Biochemist: The target is the cystatin domain of potato multicystatin: KPGGIIIVPFPNSPEFQDLARFAVQDFNKKENGHLEFVENLNVKEQVVAGMMYYITLAATDARKKEIYETKILVKEWENFKEVQEFKLVGDATK

The starting antibody Fv, numbered sequentially along each chain, is: VH: QVQLVQSGAEVKKPGSSVKVSCKASGYTFTNYKIHWVRQAPGQGLEWMGEISPFSGSTDYNQRFKGRVTITADESTSTAYMELSSLRSEDTAVYYCARSYIFRPPAFDIWGQGTLVTVSS VL: DIVMTQTPLSLSVTPGQPASISCRSSQSLYFRARSSYLHWYLQKPGQSPQLLIYEGSNRASGVPDRFSGSGSGTDFTLKISRVEAEDVGVYYCMQGLGKTKTFGQGTKLEIK

Backbone model:
Amino acid sequence: KPGGIIIVPFPNSPEFQDLARFAVQDFNKKENGHLEFVENLNVKEQVVAGMMYYITLAATDARKKEIYETKILVKEWENFKEVQEFKLVGDATK
Amino acid sequence: QVQLVQSGAEVKKPGSSVKVSCKASGYTFTNYKIHWVRQAPGQGLEWMGEISPFSGSTDYNQRFKGRVTITADESTSTAYMELSSLRSEDTAVYYCARSYIFRPPAFDIWGQGTLVTVSS
Amino acid sequence: DIVMTQTPLSLSVTPGQPASISCRSSQSLYFRARSSYLHWYLQKPGQSPQLLIYEGSNRASGVPDRFSGSGSGTDFTLKISRVEAEDVGVYYCMQGLGKTKTFGQGTKLEIK
């Protein structure tokens, strides 16, 4: 039933940057955090009952640039969006 | 009812500017980008640019960069497009259209269009 | 910019007969098996454009099932199984993938 996972060819197009910003804002609100979105490194999408997005993004926390992964469910016909996972996965290299 | 209602037709002289408004109703304004598309008489559709009311960011077709400014006022659910240094070839119908903020754009709702006539 | 090329640019069809419009992009719009960043619009005489098909093959709300979209990668087709008088107007494909969104030149559909 779920579709295959597909790599989005332009991960930093405005729509995907706004999606990542939504996830960062959600994290900051839930965790009382201060992340600032920098850029997407990768965006994948998967058709489910809606669209599931898997985003690898860079964000800064206290001037340190770190890499996060997030999983976001969007159901645009219901005006529904939900961050299902947001986690630190490593430091930005160099 | 979801709709985009644009300001009325304008007649302008070359060298002047025009600012067209696009008032949204019936939906959450910040969930959708607003795009501007123009159509010269008897011609096809040409995308001019977009604004995300969520983040305030804009993108412009480079053919218009420097002459086009797109803004939005969340408090009135209204987007604006200003085109400066008008020439006769800018005579066109100008449309606003919306697209869902988190997908590559498909324009599901369009305004009624605003005719801008540039003549000396 | 991604160039969108439509063929034919004009089409005259007997009512009840099928019609087919082709759209080709200068770059692939399709990295997914189930969807493309390719959309079709109809502009009826004197009206604003209206969305017919989004993401290659999905009908927009209220669009009759005689309209269908297909294709992949760089080649896309809009089909009307049985043309009706209300289908007259200009059909445009549009790509939503690139930074600059671009339309095909349009295909004018007339009833003969």
């Amino acid at each position: 039933k779920p579709g295959g996972i597909i790599i989005v060819p332009f991960p930093n197009s405005p729509e995907f940057q706004d999606l990542a910003r939504f996830a960062v804002q959600d994290f900051n609100k839930k965790e009382n955090g201060h992340l600032e979105f920098v850029e997407n490194l990768n965006v994948k999408e998967q058709v489910v009952a809606g669209m599931m997005y898997y985003i690898t993004l860079a964000a800064t926390d206290a001037r340190k640039k770190e890499i996060y992964e997030t999983k976001i469910l969007v159901k645009e016909w219901e005006n529904f969006k939900e961050v299902q996972e947001f986690k630190l996965v490593g430091d930005a290299t160099k | 009812q979801v709709q985009l209602v644009q300001s009325g037709a304008e007649v302008k002289k070359p060298g002047s500017s025009v600012k067209v408004s696009c008032k949204a109703s019936g939906y959450t304004f910040t969930n959708y980008k607003i795009h501007w598309v123009r159509q010269a008489p008897g011609q096809g559709l040409e995308w001019m640019g977009e604004i995300s009311p969520f983040s305030g960011s804009t993108d412009y077709n480079q053919r218009f960069k420097g002459r086009v400014t797109i803004t939005a006022d969340e408090s009135t659910s209204t987007a604006y497009m200003e085109l400066s240094s008008l020439r006769s070839e800018d005579t066109a119908v100008y449309y606003c259209a919306r697209s869902y903020i988190f997908r590559p754009p498909a324009f599901d709702i369009w305004g009624q269009g605003t005719l801008v006539t540039v003549s000396s | 910019d991604i160039v969108m090329t439509q063929t034919p640019l004009s089409l005259s069809v007997t009512p009840g007969q099928p019609a087919s419009i082709s759209c080709r992009s200068s770059q692939s719009l399709y990295f997914r098996a189930r969807s493309s960043y390719l959309h079709w619009y109809l502009q009826k005489p004197g009206q604003s454009p209206q969305l017919l098909i989004y993401e290659g093959s999905n009908r927009a709300s209220g669009v009759p099932d005689r309209f269908s979209g297909s294709g992949s990668g760089t080649d896309f087709t809009l089909k009307i199984s049985r043309v009706e008088a209300e289908d007259v107007g200009v059909y445009y494909c549009m790509q939503g993938l690139g930074k600059t969104k671009t339309f095909g030149q349009g295909t004018k559909l007339e009833i003969k």

Structural biologist: Nothing here is measured; the structures and all effects on binding are a model's predictions.

Biochemist: What does heavy-chain Y32E do?

Structural biologist: That mutant is predicted to bind far worse than the starting design, which remains our template. The tyrosine, in CDR-H1, only grazes target N79, and with glutamate the complex has no reliable arrangement. So slight a contact doesn't explain the loss, though the ring may support its own loop.

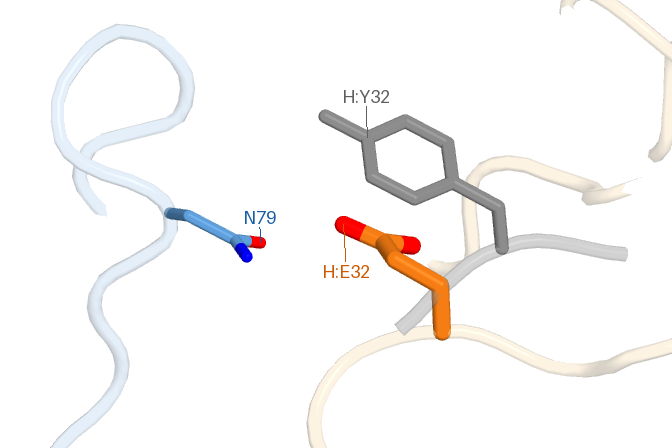
Heavy-chain Y32E beside target N79, with the old side chain gray, the new one orange and target residues blue. In every panel, a dashed line is a polar contact in that particular model; only those that persist from model to model count as bonds in the text.

Biochemist: And heavy-chain S52K, in CDR-H2?

Structural biologist: Predicted binding is much worse. Serine hydrogen-bonds to target D18, while the lysine mutant can't be placed with confidence. Lysine might seem a natural partner for aspartate, but this spot probably has room only for a short donor.

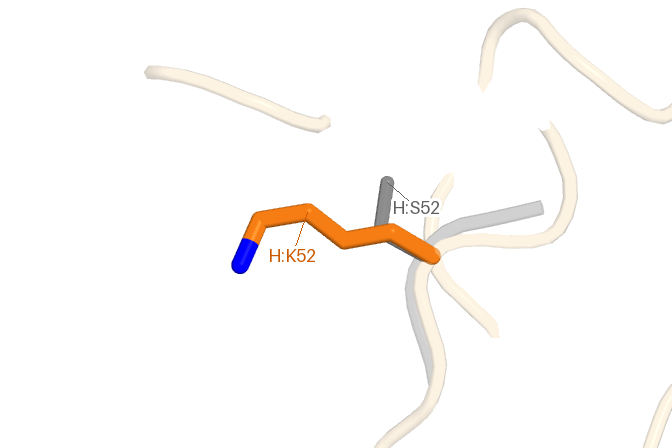
Heavy-chain S52K, with the old binder overlaid on the new pose.

Biochemist: How about heavy-chain Y100L, in CDR-H3?

Structural biologist: It too is predicted to bind far worse. Tyrosine rests against target V74 and E76, and leucine leaves the docking uncertain. A branched aliphatic group presumably lacks the ring's reach and flat face.

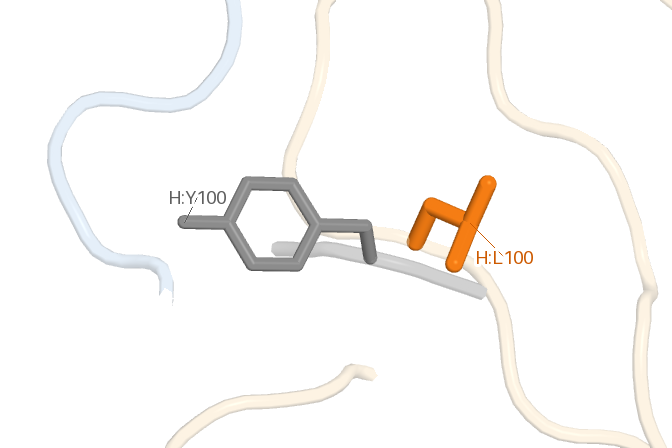
Heavy-chain Y100L, with the old binder superimposed on the new pose.

Biochemist: What happens with heavy-chain P104N in the same loop?

Structural biologist: The model predicts much worse binding. Proline lies against target E15 and F16, and no trustworthy pose emerges with asparagine. The swap probably costs both a compact nonpolar surface and a restraint on the loop's backbone.

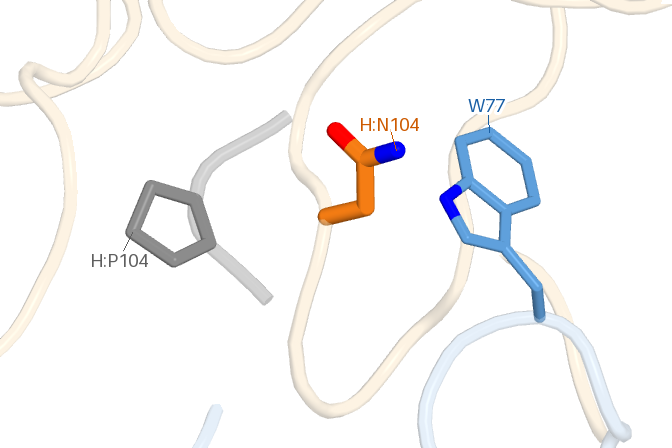
Heavy-chain P104N and target W77, with the old binder overlaid on the new pose.

Biochemist: What about light-chain R34Y, in CDR-L1?

Structural biologist: On this template it is predicted to bind far worse, so we keep the starting design. Arginine leans on target V47, whereas the tyrosine mutant has no dependable pose. A rigid ring may fit poorly where a flexible chain can adapt, at least in this setting.

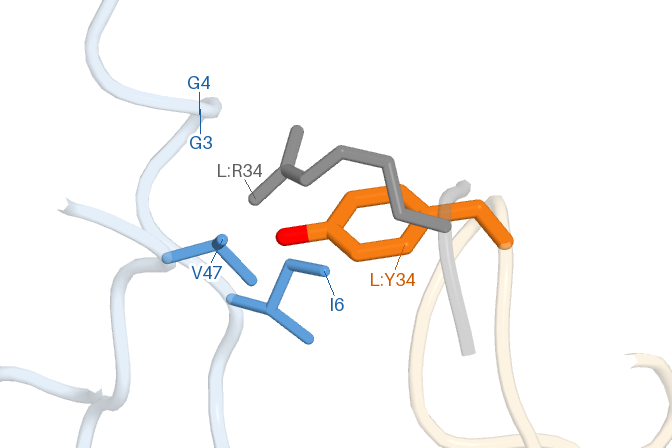
Light-chain R34Y with target G3, G4, I6 and V47.

Biochemist: And heavy-chain K33R, in CDR-H1?

Structural biologist: This mutant is predicted to bind far better and becomes the template. Lysine sits against target E15 and forms a salt bridge with it. Arginine instead rests on target P14 and hydrogen-bonds to its backbone. It keeps the positive charge, and its longer reach and broad donor group probably suit this end of the helix.

Elsewhere, heavy-chain R103 gains a salt bridge to target E76 and light-chain F31 meets target E45, while light-chain R34 leaves target V47. The benefit may therefore extend beyond the local contact.

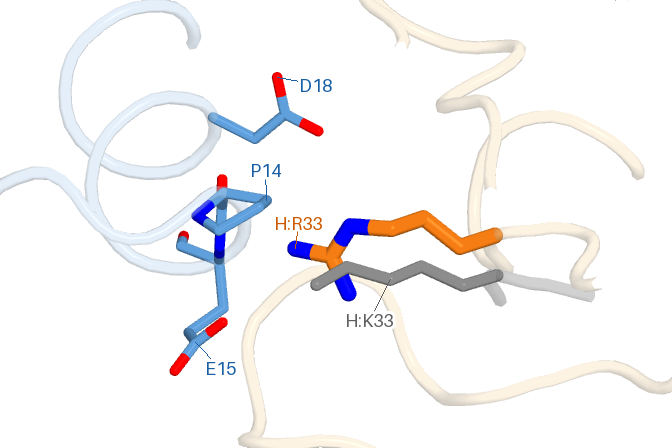
Heavy-chain K33R with target P14, E15 and D18.

Biochemist: How does heavy-chain R103H fare, in CDR-H3?

Structural biologist: It is predicted to bind worse, so arginine stays. Histidine touches target E76 and hydrogen-bonds to it, but the salt bridge is gone. Being shorter and mostly neutral, it is probably a poorer partner for a carboxylate. Gains elsewhere, including a salt bridge from light-chain R34 to target E45, don't compensate.

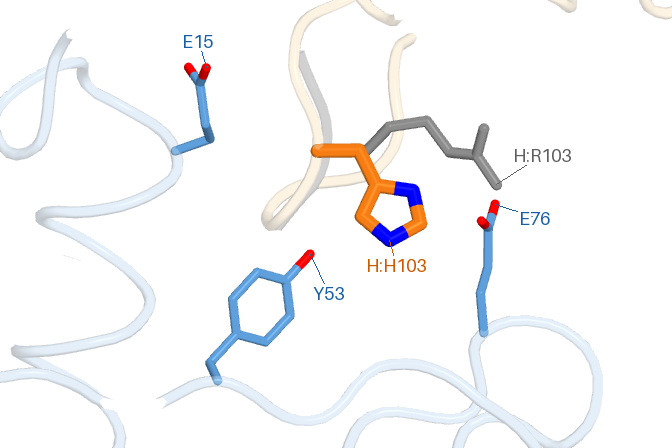
Heavy-chain R103H with target E15, Y53 and E76.

Biochemist: What does adding a hydroxyl with heavy-chain F54Y do?

Structural biologist: Predicted binding is slightly worse, and the template is unchanged. This CDR-H2 phenylalanine lies along the target helix, against D18, R21, F22 and Q25. Tyrosine keeps D18 and F22 and hydrogen-bonds to Q25, but loses R21. Heavy-chain N31 also loses its bond to target K81. The hydroxyl may gain its bond at some cost to the overall fit.

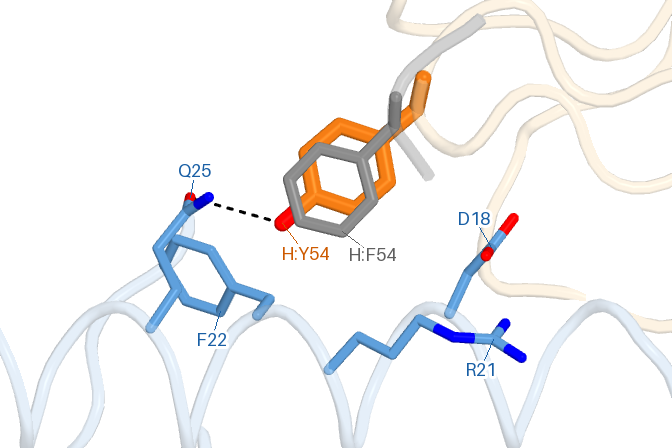
Heavy-chain F54Y with target D18, R21, F22 and Q25.

Biochemist: What does light-chain R34Y do with heavy-chain R33 in place?

Structural biologist: Now it is predicted to bind about as well as the template, and it isn't kept. Arginine here only brushes target M51, and tyrosine finds no lasting partner, so neither seems to contribute much. Nearby, light-chain Y30 picks up target I6 while light-chain F31 loses target V8 and P9.

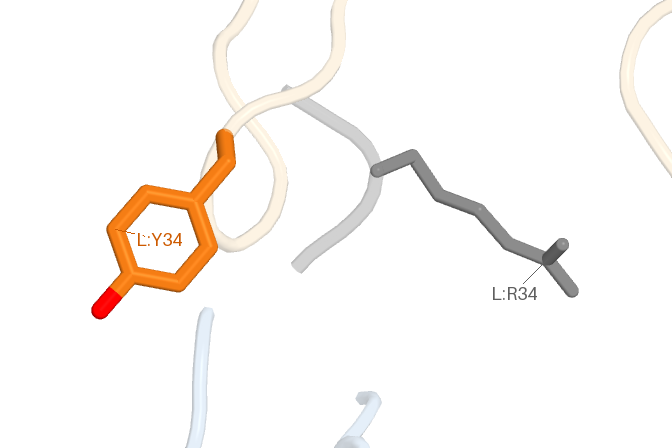
Light-chain R34Y, with the old binder overlaid on the new pose.

Biochemist: And light-chain R32Q, also in CDR-L1?

Structural biologist: The prediction is better binding, so this swap joins heavy-chain K33R in the template. Arginine hardly reaches target I6, while glutamine settles against it. Light-chain R34 also comes onto I6, although light-chain F31 loses target V8 and E45. A shorter, neutral side chain may let the loop lie more comfortably on this hydrophobic stretch.

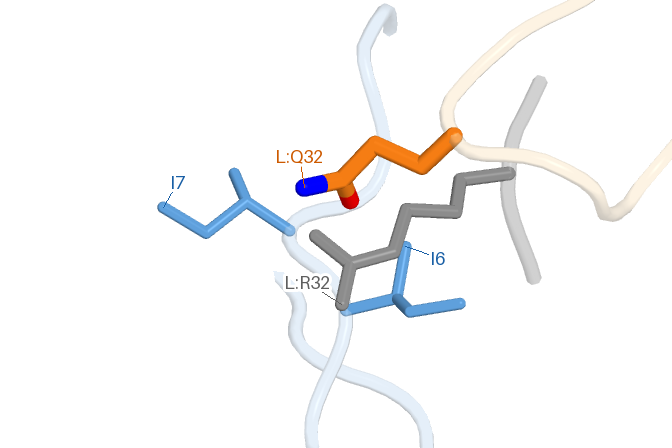
Light-chain R32Q with target I6 and I7, the old binder superimposed on the new pose.

Biochemist: What about a framework swap, light-chain Y54M?

Structural biologist: That mutant is predicted to bind worse and is set aside. Tyrosine just skims target W77, and methionine makes no stable contact. Heavy-chain N31 loses its bond to target K81, and heavy-chain F54 leaves target R21. The effect could be indirect, with the framework ring helping to position the binding loops.

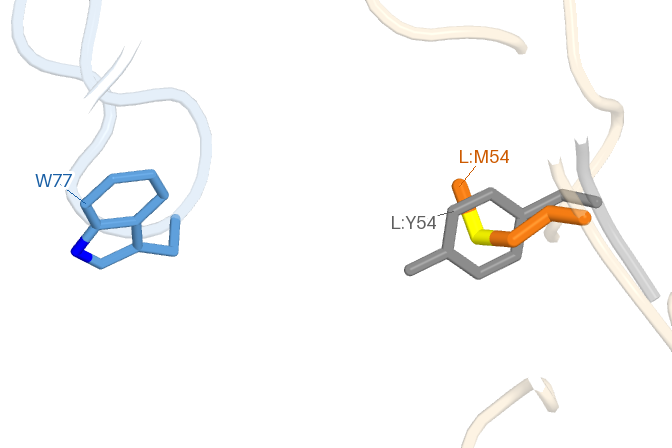
Light-chain Y54M with target W77.

Biochemist: How does heavy-chain N31H do, in CDR-H1?

Structural biologist: Worse binding is predicted, so asparagine stays. In the template it hydrogen-bonds to target N79 and K81, whereas histidine keeps only N79. The compact amide, with both a donor and an acceptor, probably matches that polar pair better than a ring does.

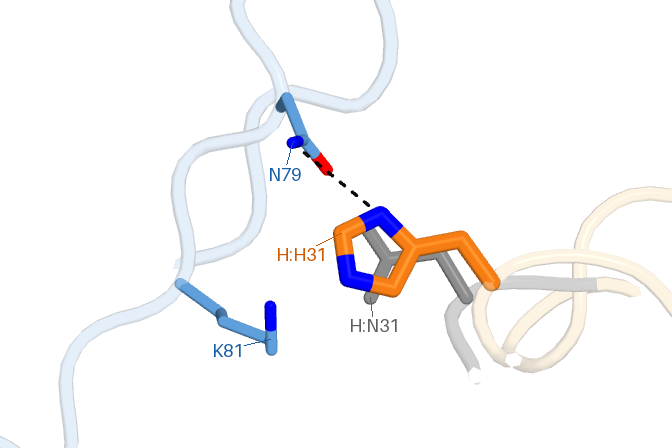
Heavy-chain N31H with target N79 and K81.

Biochemist: And light-chain R34Y on the template carrying light-chain Q32?

Structural biologist: Here it is predicted to bind slightly better, and it becomes the template. Arginine contacts only target I6, while tyrosine spreads over I6, V8, P9 and E45, a largely nonpolar patch that plausibly suits a ring. Heavy-chain T28 gains a hydrogen bond to target N79, though light-chain Q32 comes off I6.

The template on which this swap makes no difference is the same except for light-chain R32. That suggests glutamine there lets the tyrosine reach the patch.

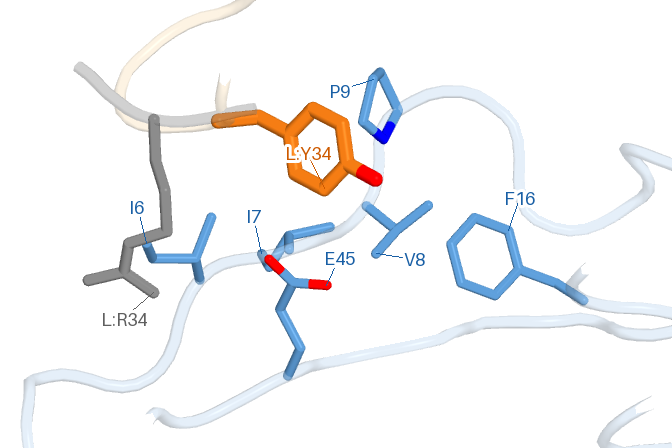
Light-chain R34Y with target I6, V8, P9 and E45, the old binder overlaid on the new pose.

Biochemist: What does light-chain F31Y do in that loop?

Structural biologist: It is predicted to bind worse, and phenylalanine stays. Phenylalanine covers target P9 and F10, but tyrosine holds only P9. The hydrogen bonds from heavy-chain T28 to target N79, and from heavy-chain N31 to target N79 and K81, also disappear. The hydroxyl may sit badly on this nonpolar surface and shift the antibody.

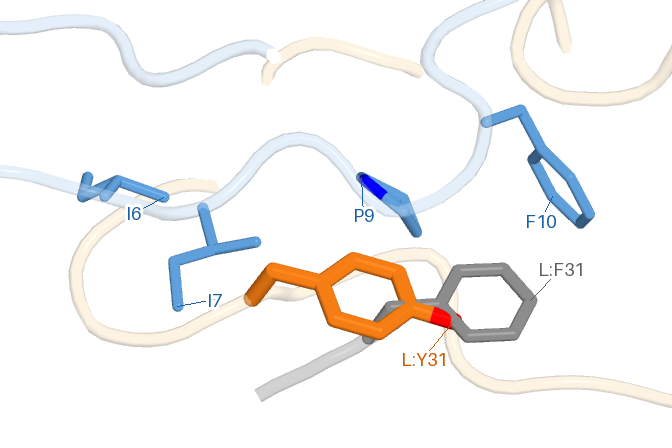
Light-chain F31Y with target I6, I7, P9 and F10.

Biochemist: And light-chain A33M?

Structural biologist: Predicted binding is essentially unchanged, so the template keeps alanine. This CDR-L1 residue already touches target I6. Methionine adds target K1, and light-chain Q32 gains target I6, I7 and P9. These additions bring no clear benefit, perhaps because contact with a mobile chain end is worth little.

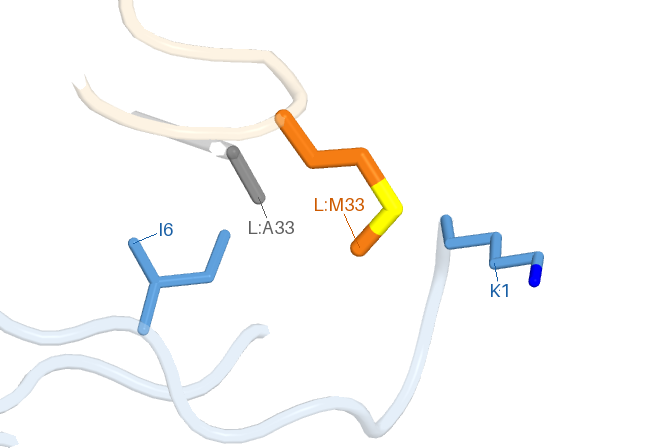
Light-chain A33M with target K1 and I6.

Biochemist: Which design comes out best overall?

Structural biologist: The one carrying heavy-chain K33R with light-chain R32Q and R34Y. It is predicted to bind far better than the start, and its interface is modelled with confidence: VH: QVQLVQSGAEVKKPGSSVKVSCKASGYTFTNYRIHWVRQAPGQGLEWMGEISPFSGSTDYNQRFKGRVTITADESTSTAYMELSSLRSEDTAVYYCARSYIFRPPAFDIWGQGTLVTVSS VL: DIVMTQTPLSLSVTPGQPASISCRSSQSLYFQAYSSYLHWYLQKPGQSPQLLIYEGSNRASGVPDRFSGSGSGTDFTLKISRVEAEDVGVYYCMQGLGKTKTFGQGTKLEIK

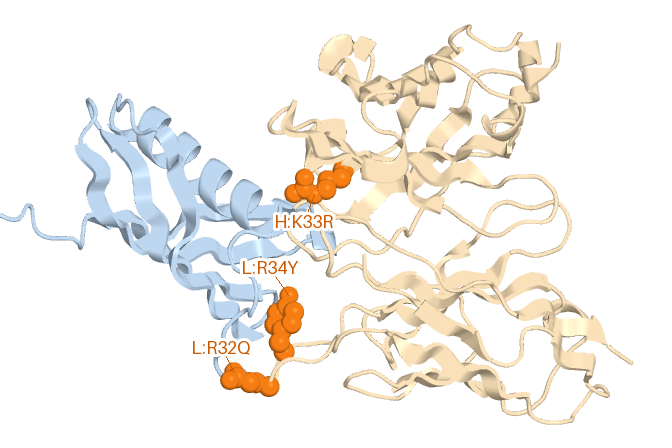
The final complex, with the target pale blue, the binder pale orange and side chains that differ from the start as orange spheres.

Biochemist: So what does this target want from a binder?

Structural biologist: Along the target helix from P14 to Q25, the predictions favor polar anchors beside nonpolar packing. Heavy-chain R33 bonds to the backbone of target P14 and, in this design, forms a salt bridge with target D18. The small heavy-chain S52 and S55 hydrogen-bond to that same aspartate. Heavy-chain F54, I101, F102 and P104 supply the packing, though S55, I101 and F102 are never swapped, so their case rests on contacts alone.

Beside the helix, the predictions favor the ring of heavy-chain Y100 on target V74 and E76, and the amide of heavy-chain N31 at target N79 and K81. They also favor the charge of heavy-chain R103, which here pairs with target E45 and hydrogen-bonds to target Y53.

For the hydrophobic target loop from I6 to F10, they favor light-chain F31, a neutral light-chain Q32 and, by a small margin and only with the other two swaps present, light-chain Y34.

They argue against lysine at heavy-chain 52, histidine at heavy-chain 31 or 103, and asparagine in place of heavy-chain P104. They also disfavor the nonaromatic replacements tried for heavy-chain Y32, heavy-chain Y100 and light-chain Y54, and an added hydroxyl on light-chain F31 or, more mildly, on heavy-chain F54.